# Minibinder design against an alphaproteobacterial alanyl-tRNA synthetase

The target is an alanyl-tRNA synthetase from Alphaproteobacteria, and the sequence used here may be just one domain of it.

Target sequence: MFADQTLTPKEAVRVCALGTVAAGPMRYSELAGSVRHFCGRVMGPSLDLMGISIELLRYEGLVEAIDGQGMEDDALLTITDAGRRELYKLLTTRLRPSSDLTKLVITLKFRFLHLLDPKDQGKQIDMLLDVCESELVRFEDLRAASEKEGAPLLAWLDHDILQLRERLTWLERMRQSL

The site is a mostly helical surface with adjoining loops, bearing charged, polar and nonpolar side chains. The binder, a 78-residue minibinder, meets it with two helices and nearby loops.

Starting binder sequence: SEEEEWQRKRRLKLELFKLIMRAGRLFEVSKNASEAFLEEIVRIYQQILDPDATVEELEGLIRRIEAVIAKLERINAQ

The predicted pose of the binder on its target:
Amino acid sequence: MFADQTLTPKEAVRVCALGTVAAGPMRYSELAGSVRHFCGRVMGPSLDLMGISIELLRYEGLVEAIDGQGMEDDALLTITDAGRRELYKLLTTRLRPSSDLTKLVITLKFRFLHLLDPKDQGKQIDMLLDVCESELVRFEDLRAASEKEGAPLLAWLDHDILQLRERLTWLERMRQSL
Amino acid sequence: SEEEEWQRKRRLKLELFKLIMRAGRLFEVSKNASEAFLEEIVRIYQQILDPDATVEELEGLIRRIEAVIAKLERINAQ
Repeated sequence: MFADQTLTPKEAVRVCALGTVAAGPMRYSELAGSVRHFCGRVMGPSLDLMGISIELLRYEGLVEAIDGQGMEDDALLTITDAGRRELYKLLTTRLRPSSDLTKLVITLKFRFLHLLDPKDQGKQIDMLLDVCESELVRFEDLRAASEKEGAPLLAWLDHDILQLRERLTWLERMRQSL
Repeated sequence: SEEEEWQRKRRLKLELFKLIMRAGRLFEVSKNASEAFLEEIVRIYQQILDPDATVEELEGLIRRIEAVIAKLERINAQ
């Protein structure tokens, strides 16, 4: 049963590619670079970003070349009517209420932190600090590179950066209290 | 001291996160870089997140990611 699906990494990449090229024709290399940049800043370094293929979108008829043939000659790509329909479908995909295993694990770390010796308690907080700081660095870089983006994205990034900064401060205080 | 070492590791990791991001940007704009570069960036990133990483290991990771950056800069200059 797939009634409540959050997009897979591949589907998210597809949304990013189709949405980016919907604004106007782009060279193959520019589109691929833009997708890698955005997804990489949001997700961090990940093998899920390996092998991103704009060619699959072309084979599926979601984009088409209007100058050149494809990847090898850095074709100028435009979105097709089918591509716009796919983009709309994916963007309107129902968001599942979080069954976020990560949030459960983090919450369990705090619930049972007292069962660990002091050195290992510190390590749990240190791991959370590392993840938070990495995310903050990436989001600040993405925000700095987003001056031409629309207002909804900019507002979201500003909001999320504020929350990350607050979480980092909170985790630092927690670490010092151990 | 333990506090001094903790602070030093935090500074090294922050530097590493910035270098990872720079390496990622160079890979993202490269027309010629092998996907092996992304694999190495991911491997280094995972080692930064190791809670048992030593200062010496973190300093080694800086050298490793700087080598990746230098190679990507050369590829992109061609």

All structures and binding outcomes here come from computation, not experiment. Each variant is compared with the parent sequence, meaning the best design up to that point.

## Ile48→Thr

Were the binder to take on Ile48→Thr, the predicted result would be essentially no change in binding. Either side chain at this helix 2 position only grazes target Asp130. A few contacts elsewhere drop out without evident cost, and the parent keeps Ile48.

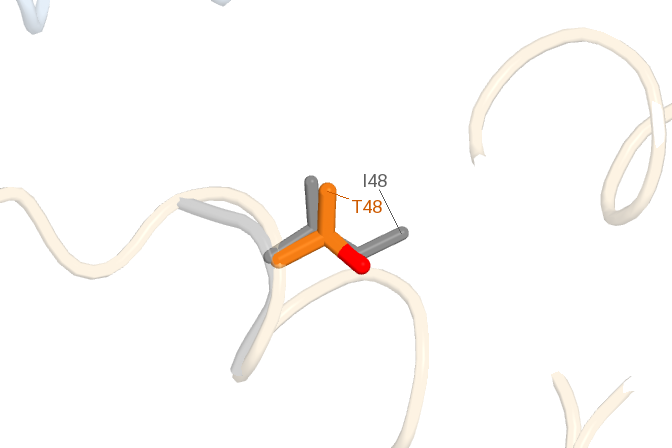
Ile48→Thr, with no target residue near enough to draw; close-ups show the old side chain in gray, the new in orange and target residues in blue. Here and below, any dashes link polar atoms that lie close in one sampled model; the text goes by what most predictions agree on, which may be fewer bonds.

## Glu3→Arg

In terms of predicted binding, Glu3→Arg leaves the binder on par with the parent sequence. This residue near the start of helix 1 hardly reaches target Gln176 in either form, which probably explains why reversing its charge matters little. Glu3 stays.

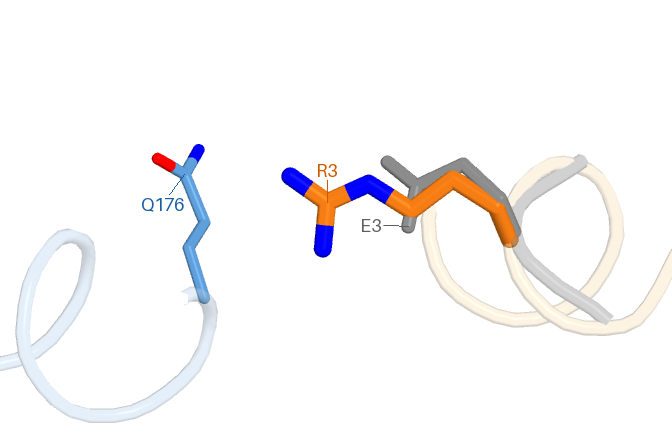
Glu3→Arg beside target Gln176.

## Lys31→Arg

Bearing the Lys31→Arg substitution, the binder is expected to bind with about the same strength. In the loop between helices 1 and 2, arginine preserves the salt bridge to target Asp74 but gives up lysine's packing against target Ser29. Either positive side chain seems adequate, and Lys31 is retained.

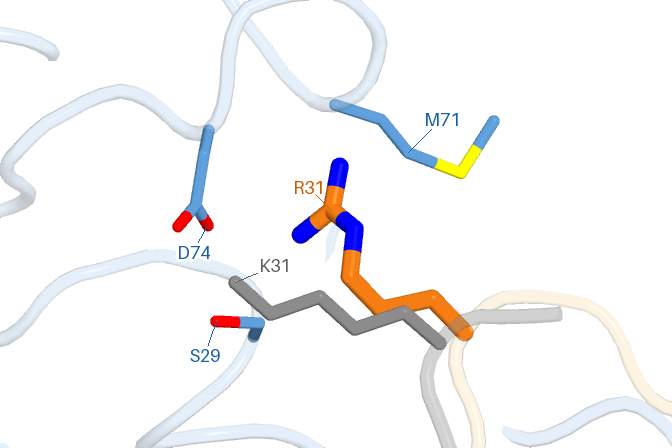
Lys31→Arg with target Ser29, Met71 and Asp74.

## Phe17→Trp

With Phe17→Trp, the modelled result is an improvement in binding. Phenylalanine on helix 1 lies against target Asp130, Glu133 and Ser134; tryptophan keeps these contacts and extends to target Val137, which binder Met21 ceases to touch. The larger ring probably covers this stretch of target helix more fully. Trp17 is carried forward.

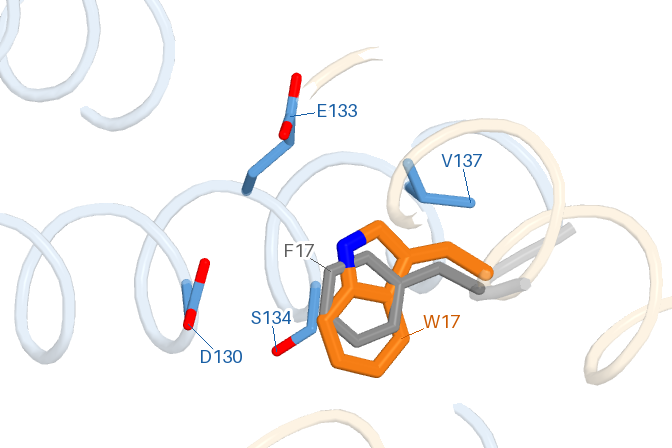
Phe17→Trp with target Asp130, Glu133, Ser134 and Val137.

## Leu49→Phe

For binding the target, Leu49→Phe is predicted to make the binder superior to the parent sequence. Leucine on helix 2 meets only target Asp130, whereas phenylalanine also reaches target Val131 and Ser134. The added packing appears to outweigh the loss of a hydrogen bond from binder Tyr45 to target Ser134. Phe49 joins Trp17 in the parent.

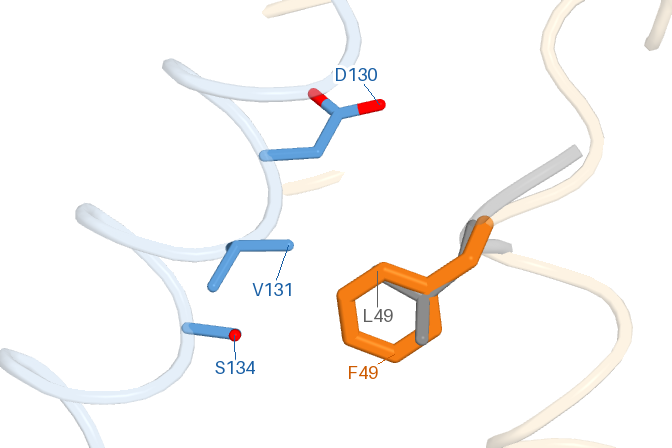
Leu49→Phe with target Asp130, Val131 and Ser134.

## Lys13→Arg

Carrying Lys13→Arg, the binder is computed to bind less strongly. Lysine on helix 1 both rests against target Asp130 and forms a salt bridge with it. Arginine keeps the bridge but loses the packing, suggesting that side-chain shape matters here as well as charge. Lys13 remains.

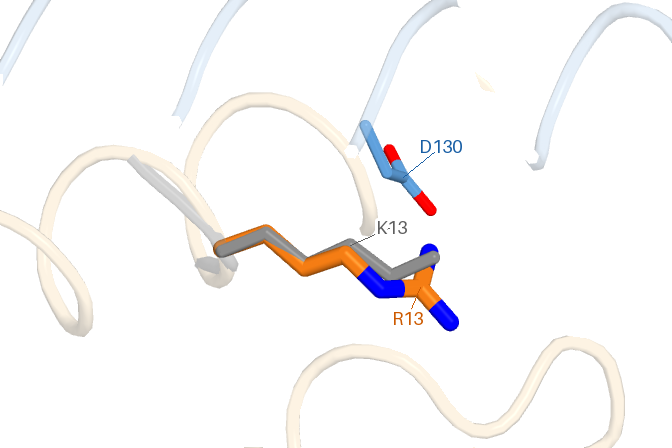
Lys13→Arg beside target Asp130.

## Glu35→Pro

Were the binder to adopt Glu35→Pro, predicted binding would hardly move. Proline gives up glutamate's salt bridge to target Arg36 but still contacts target Met50. The position lies early in helix 2, where proline is usually easier to accommodate than in mid-helix. The substitution is not kept.

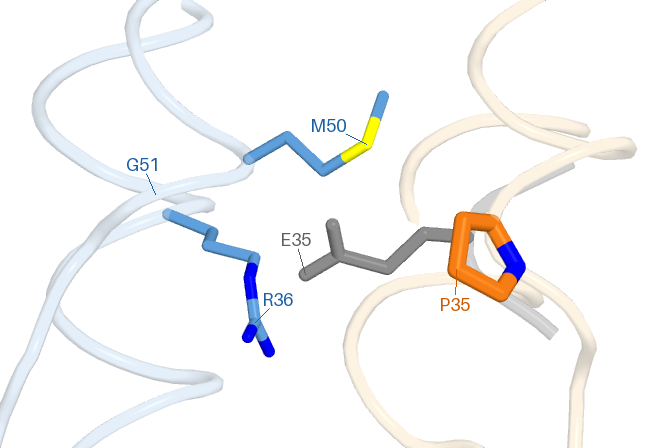
Glu35→Pro with target Arg36, Met50 and Gly51.

## Ile20→Val

In modelled binding, Ile20→Val puts the binder level with the parent sequence. By now this helix 1 residue only brushes target Pro45, as does the shorter valine, so there is probably little to lose by trimming it. Ile20 stays.

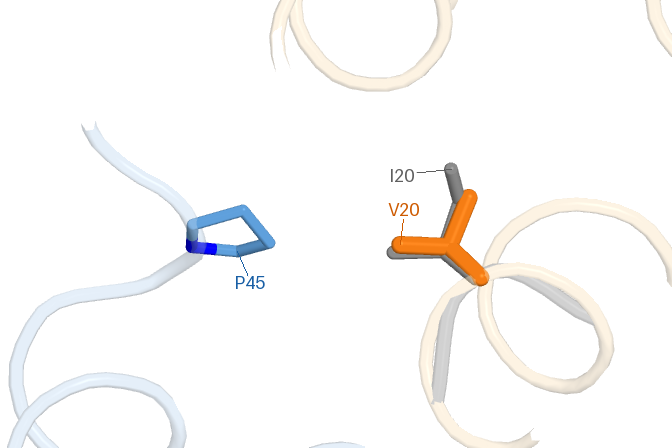
Ile20→Val beside target Pro45.

## Pro51→Ala

Bearing Pro51→Ala, the binder has much the same predicted affinity. In the loop after helix 2, proline lies against target Lys123 and Met127, while alanine keeps only Met127. Binder Trp6 meanwhile gains contact with target Leu129. The proline ring seems dispensable, though the parent retains it.

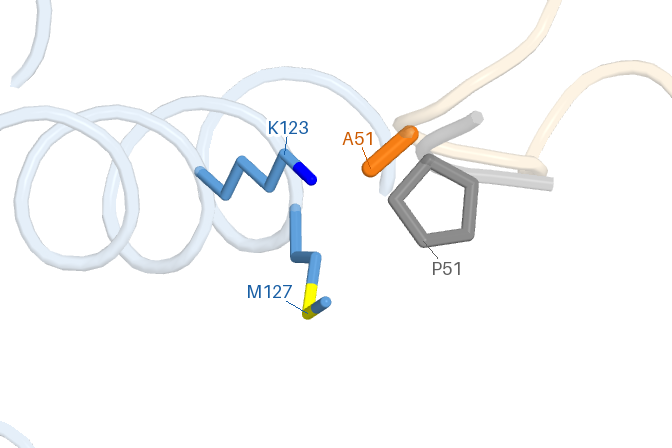
Pro51→Ala with target Lys123 and Met127.

## Arg10→Phe

Introducing Arg10→Phe brings a large predicted loss of binding. From helix 1, arginine forms salt bridges with target Glu133 and Glu172 and also packs against the latter. Phenylalanine merely rests on Glu133. An uncharged ring leaves these carboxylates without their positive partner, the likely cause of the loss. Arg10 is kept.

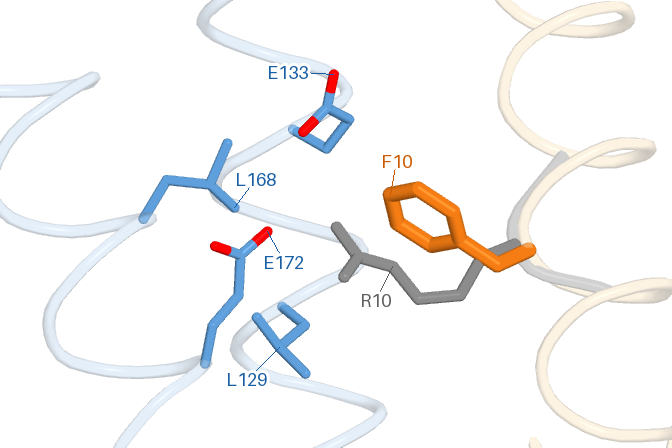
Arg10→Phe with target Leu129, Glu133, Leu168 and Glu172.

## Glu39→Asp

As far as computed binding goes, Glu39→Asp leaves the binder comparable to the parent sequence. Glutamate on helix 2 lies against target Met50; the shorter aspartate loses that contact and only skims target Leu47. The Met50 contact apparently contributes little from this position. Glu39 remains.

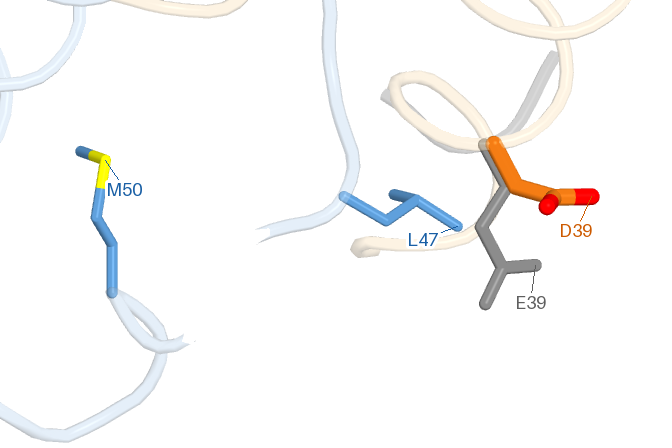
Glu39→Asp with target Leu47 and Met50.

## Phe27→Asp

With Phe27→Asp, the binder is expected to hold the target about as tightly. The helix 1 phenylalanine packs against target Arg36, which aspartate scarcely reaches, so the new negative charge yields no salt bridge. Binder Glu35 also loses its bridge to that arginine. The contacts do not explain why these losses are tolerated. Phe27 stays.

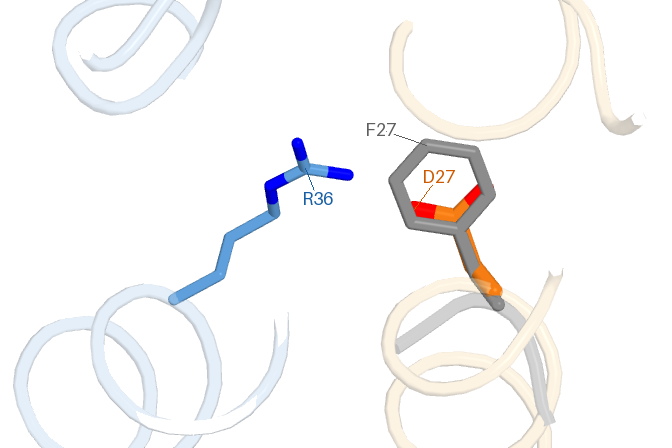
Phe27→Asp beside target Arg36.

## Trp17→His

Were the binder to take on Trp17→His, the result would be a steep fall in predicted binding. Tryptophan spans target Asp130, Glu133, Ser134 and Val137, but the smaller, more polar histidine touches only Ser134. Contacts regained by binder Ile20, Met21 and Tyr45 do not compensate. The order of tryptophan, then phenylalanine, then histidine suggests that broad ring coverage is what counts. Trp17 is retained.

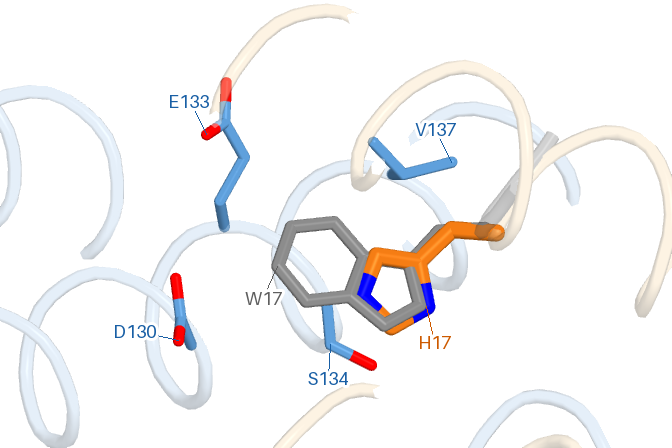
Trp17→His with target Asp130, Glu133, Ser134 and Val137.

## Glu39→Tyr

In terms of expected binding, Glu39→Tyr makes the binder roughly equal to the parent sequence. Tyrosine keeps the contact with target Met50 and adds target Leu47. Since neither shrinking nor enlarging this side chain makes much difference, the position looks permissive. The parent keeps Glu39.

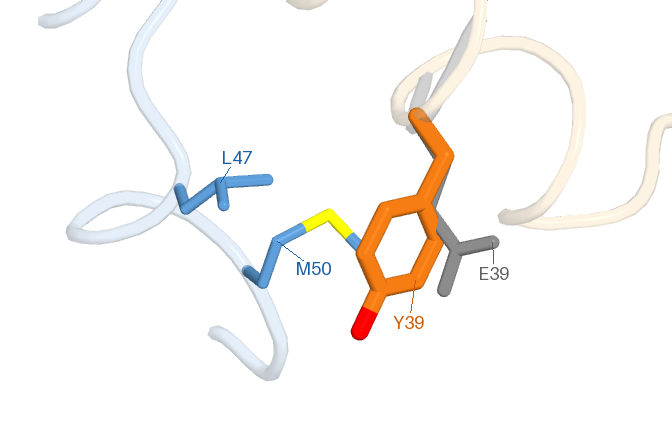
Glu39→Tyr with target Leu47 and Met50.

## Leu38→Tyr

Bearing the Leu38→Tyr substitution, the binder is predicted to bind more strongly. Leucine on helix 2 contacts only target Met50. Tyrosine packs against target Arg36, Leu49 and Met50 and hydrogen-bonds to the backbone of target Ser46. A ring tipped with a hydroxyl plausibly suits this loop, which offers both nonpolar side chains and accessible backbone. Tyr38 enters the parent.

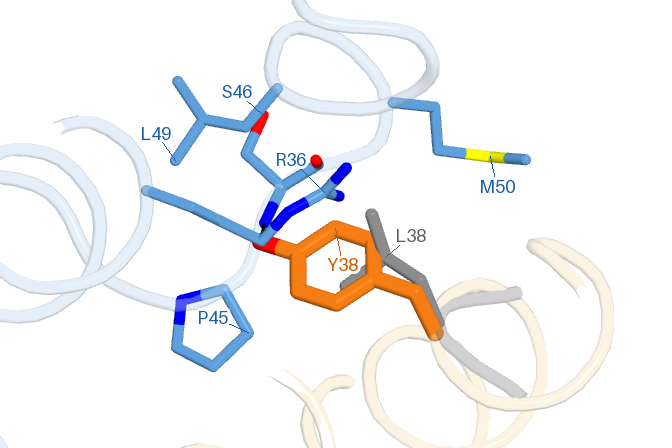
Leu38→Tyr with target Arg36, Pro45, Ser46, Leu49 and Met50.

## Lys13→Tyr

Making the Lys13→Tyr substitution results in a large loss of modelled binding. Tyrosine still lies against target Asp130 but cannot form lysine's salt bridge. Arginine, which keeps the charge, costs less, so the ion pair is probably the more important of lysine's roles. Lys13 stays.

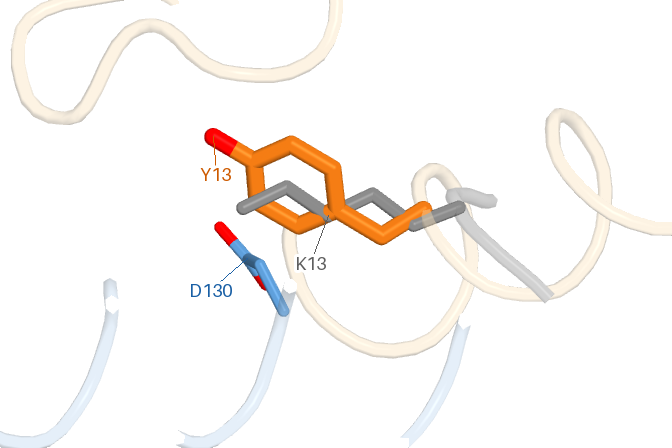
Lys13→Tyr beside target Asp130.

## Phe49→Gln

For predicted binding, Phe49→Gln makes the binder inferior to the parent sequence. In this parent, phenylalanine sits against target Asp130 and Ser134, while glutamine makes no lasting contact. Taken with the leucine comparison, this suggests that a bulky nonpolar ring serves better than a flexible polar chain, even against polar residues. Phe49 is kept.

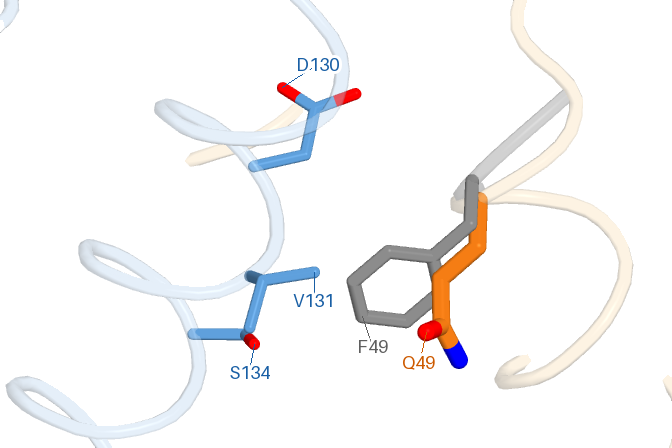
Phe49→Gln with target Asp130, Val131 and Ser134.

## Lys13→Trp

Carrying Lys13→Trp, the binder is computed to bind far less strongly. Tryptophan packs against target Asp130 and Ser134, but the salt bridge is gone and the binder shifts on the target. Binder Arg10 loses its bridge to target Glu133, and binder Trp6 moves from target Arg175 toward Lys123 and Met127. The missing charge and added bulk probably both contribute. Lys13 remains.

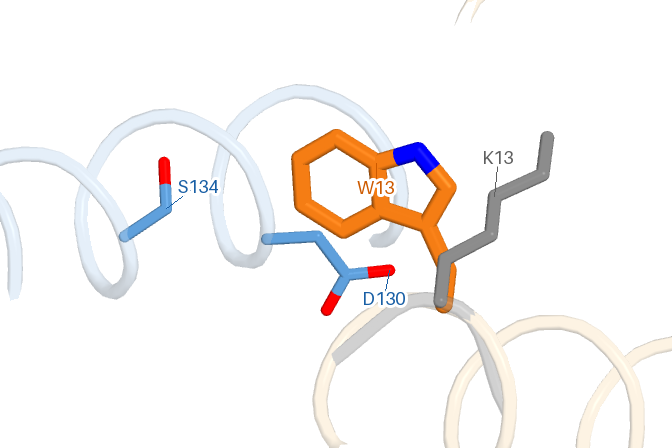
Lys13→Trp with target Asp130 and Ser134, the old binder overlaid on the new pose.

## The final design

The best design combines Phe17→Trp, Leu49→Phe and Leu38→Tyr. It is predicted to bind far better than the starting binder, and its interface is modelled with confidence.

Final binder sequence: SEEEEWQRKRRLKLELWKLIMRAGRLFEVSKNASEAFYEEIVRIYQQIFDPDATVEELEGLIRRIEAVIAKLERINAQ

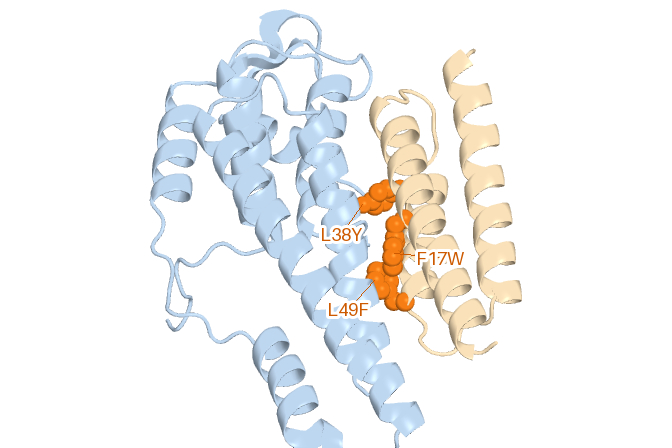
The whole final complex, with the target in pale blue, the binder in pale orange and side chains that differ from the start as orange spheres.

## What this target wants from a binder

The predictions favor positive side chains facing the target's acidic patch: arginine at binder position 10 for target Glu133 and Glu172, and lysine at position 13 for target Asp130. Aromatic replacements at either position are very costly, and even arginine falls short at 13.

They also favor large rings where these extend the packing: tryptophan at binder position 17 along the target helix from Asp130 to Val137, phenylalanine at 49 against target Asp130 and Ser134, and tyrosine at 38 against target Arg36 and the loop from Ser46 to Met50. Smaller polar replacements, such as histidine at 17 or glutamine at 49, are best avoided.

Binder positions 3, 20, 27, 31, 35, 39, 48 and 51 tolerate the substitutions tried, without predicted gain. Binder Trp6, Leu14, Met21, Arg25, Glu28, Val42, Tyr45 and Asp52 also contact the target but are never varied, so their preferences remain unknown.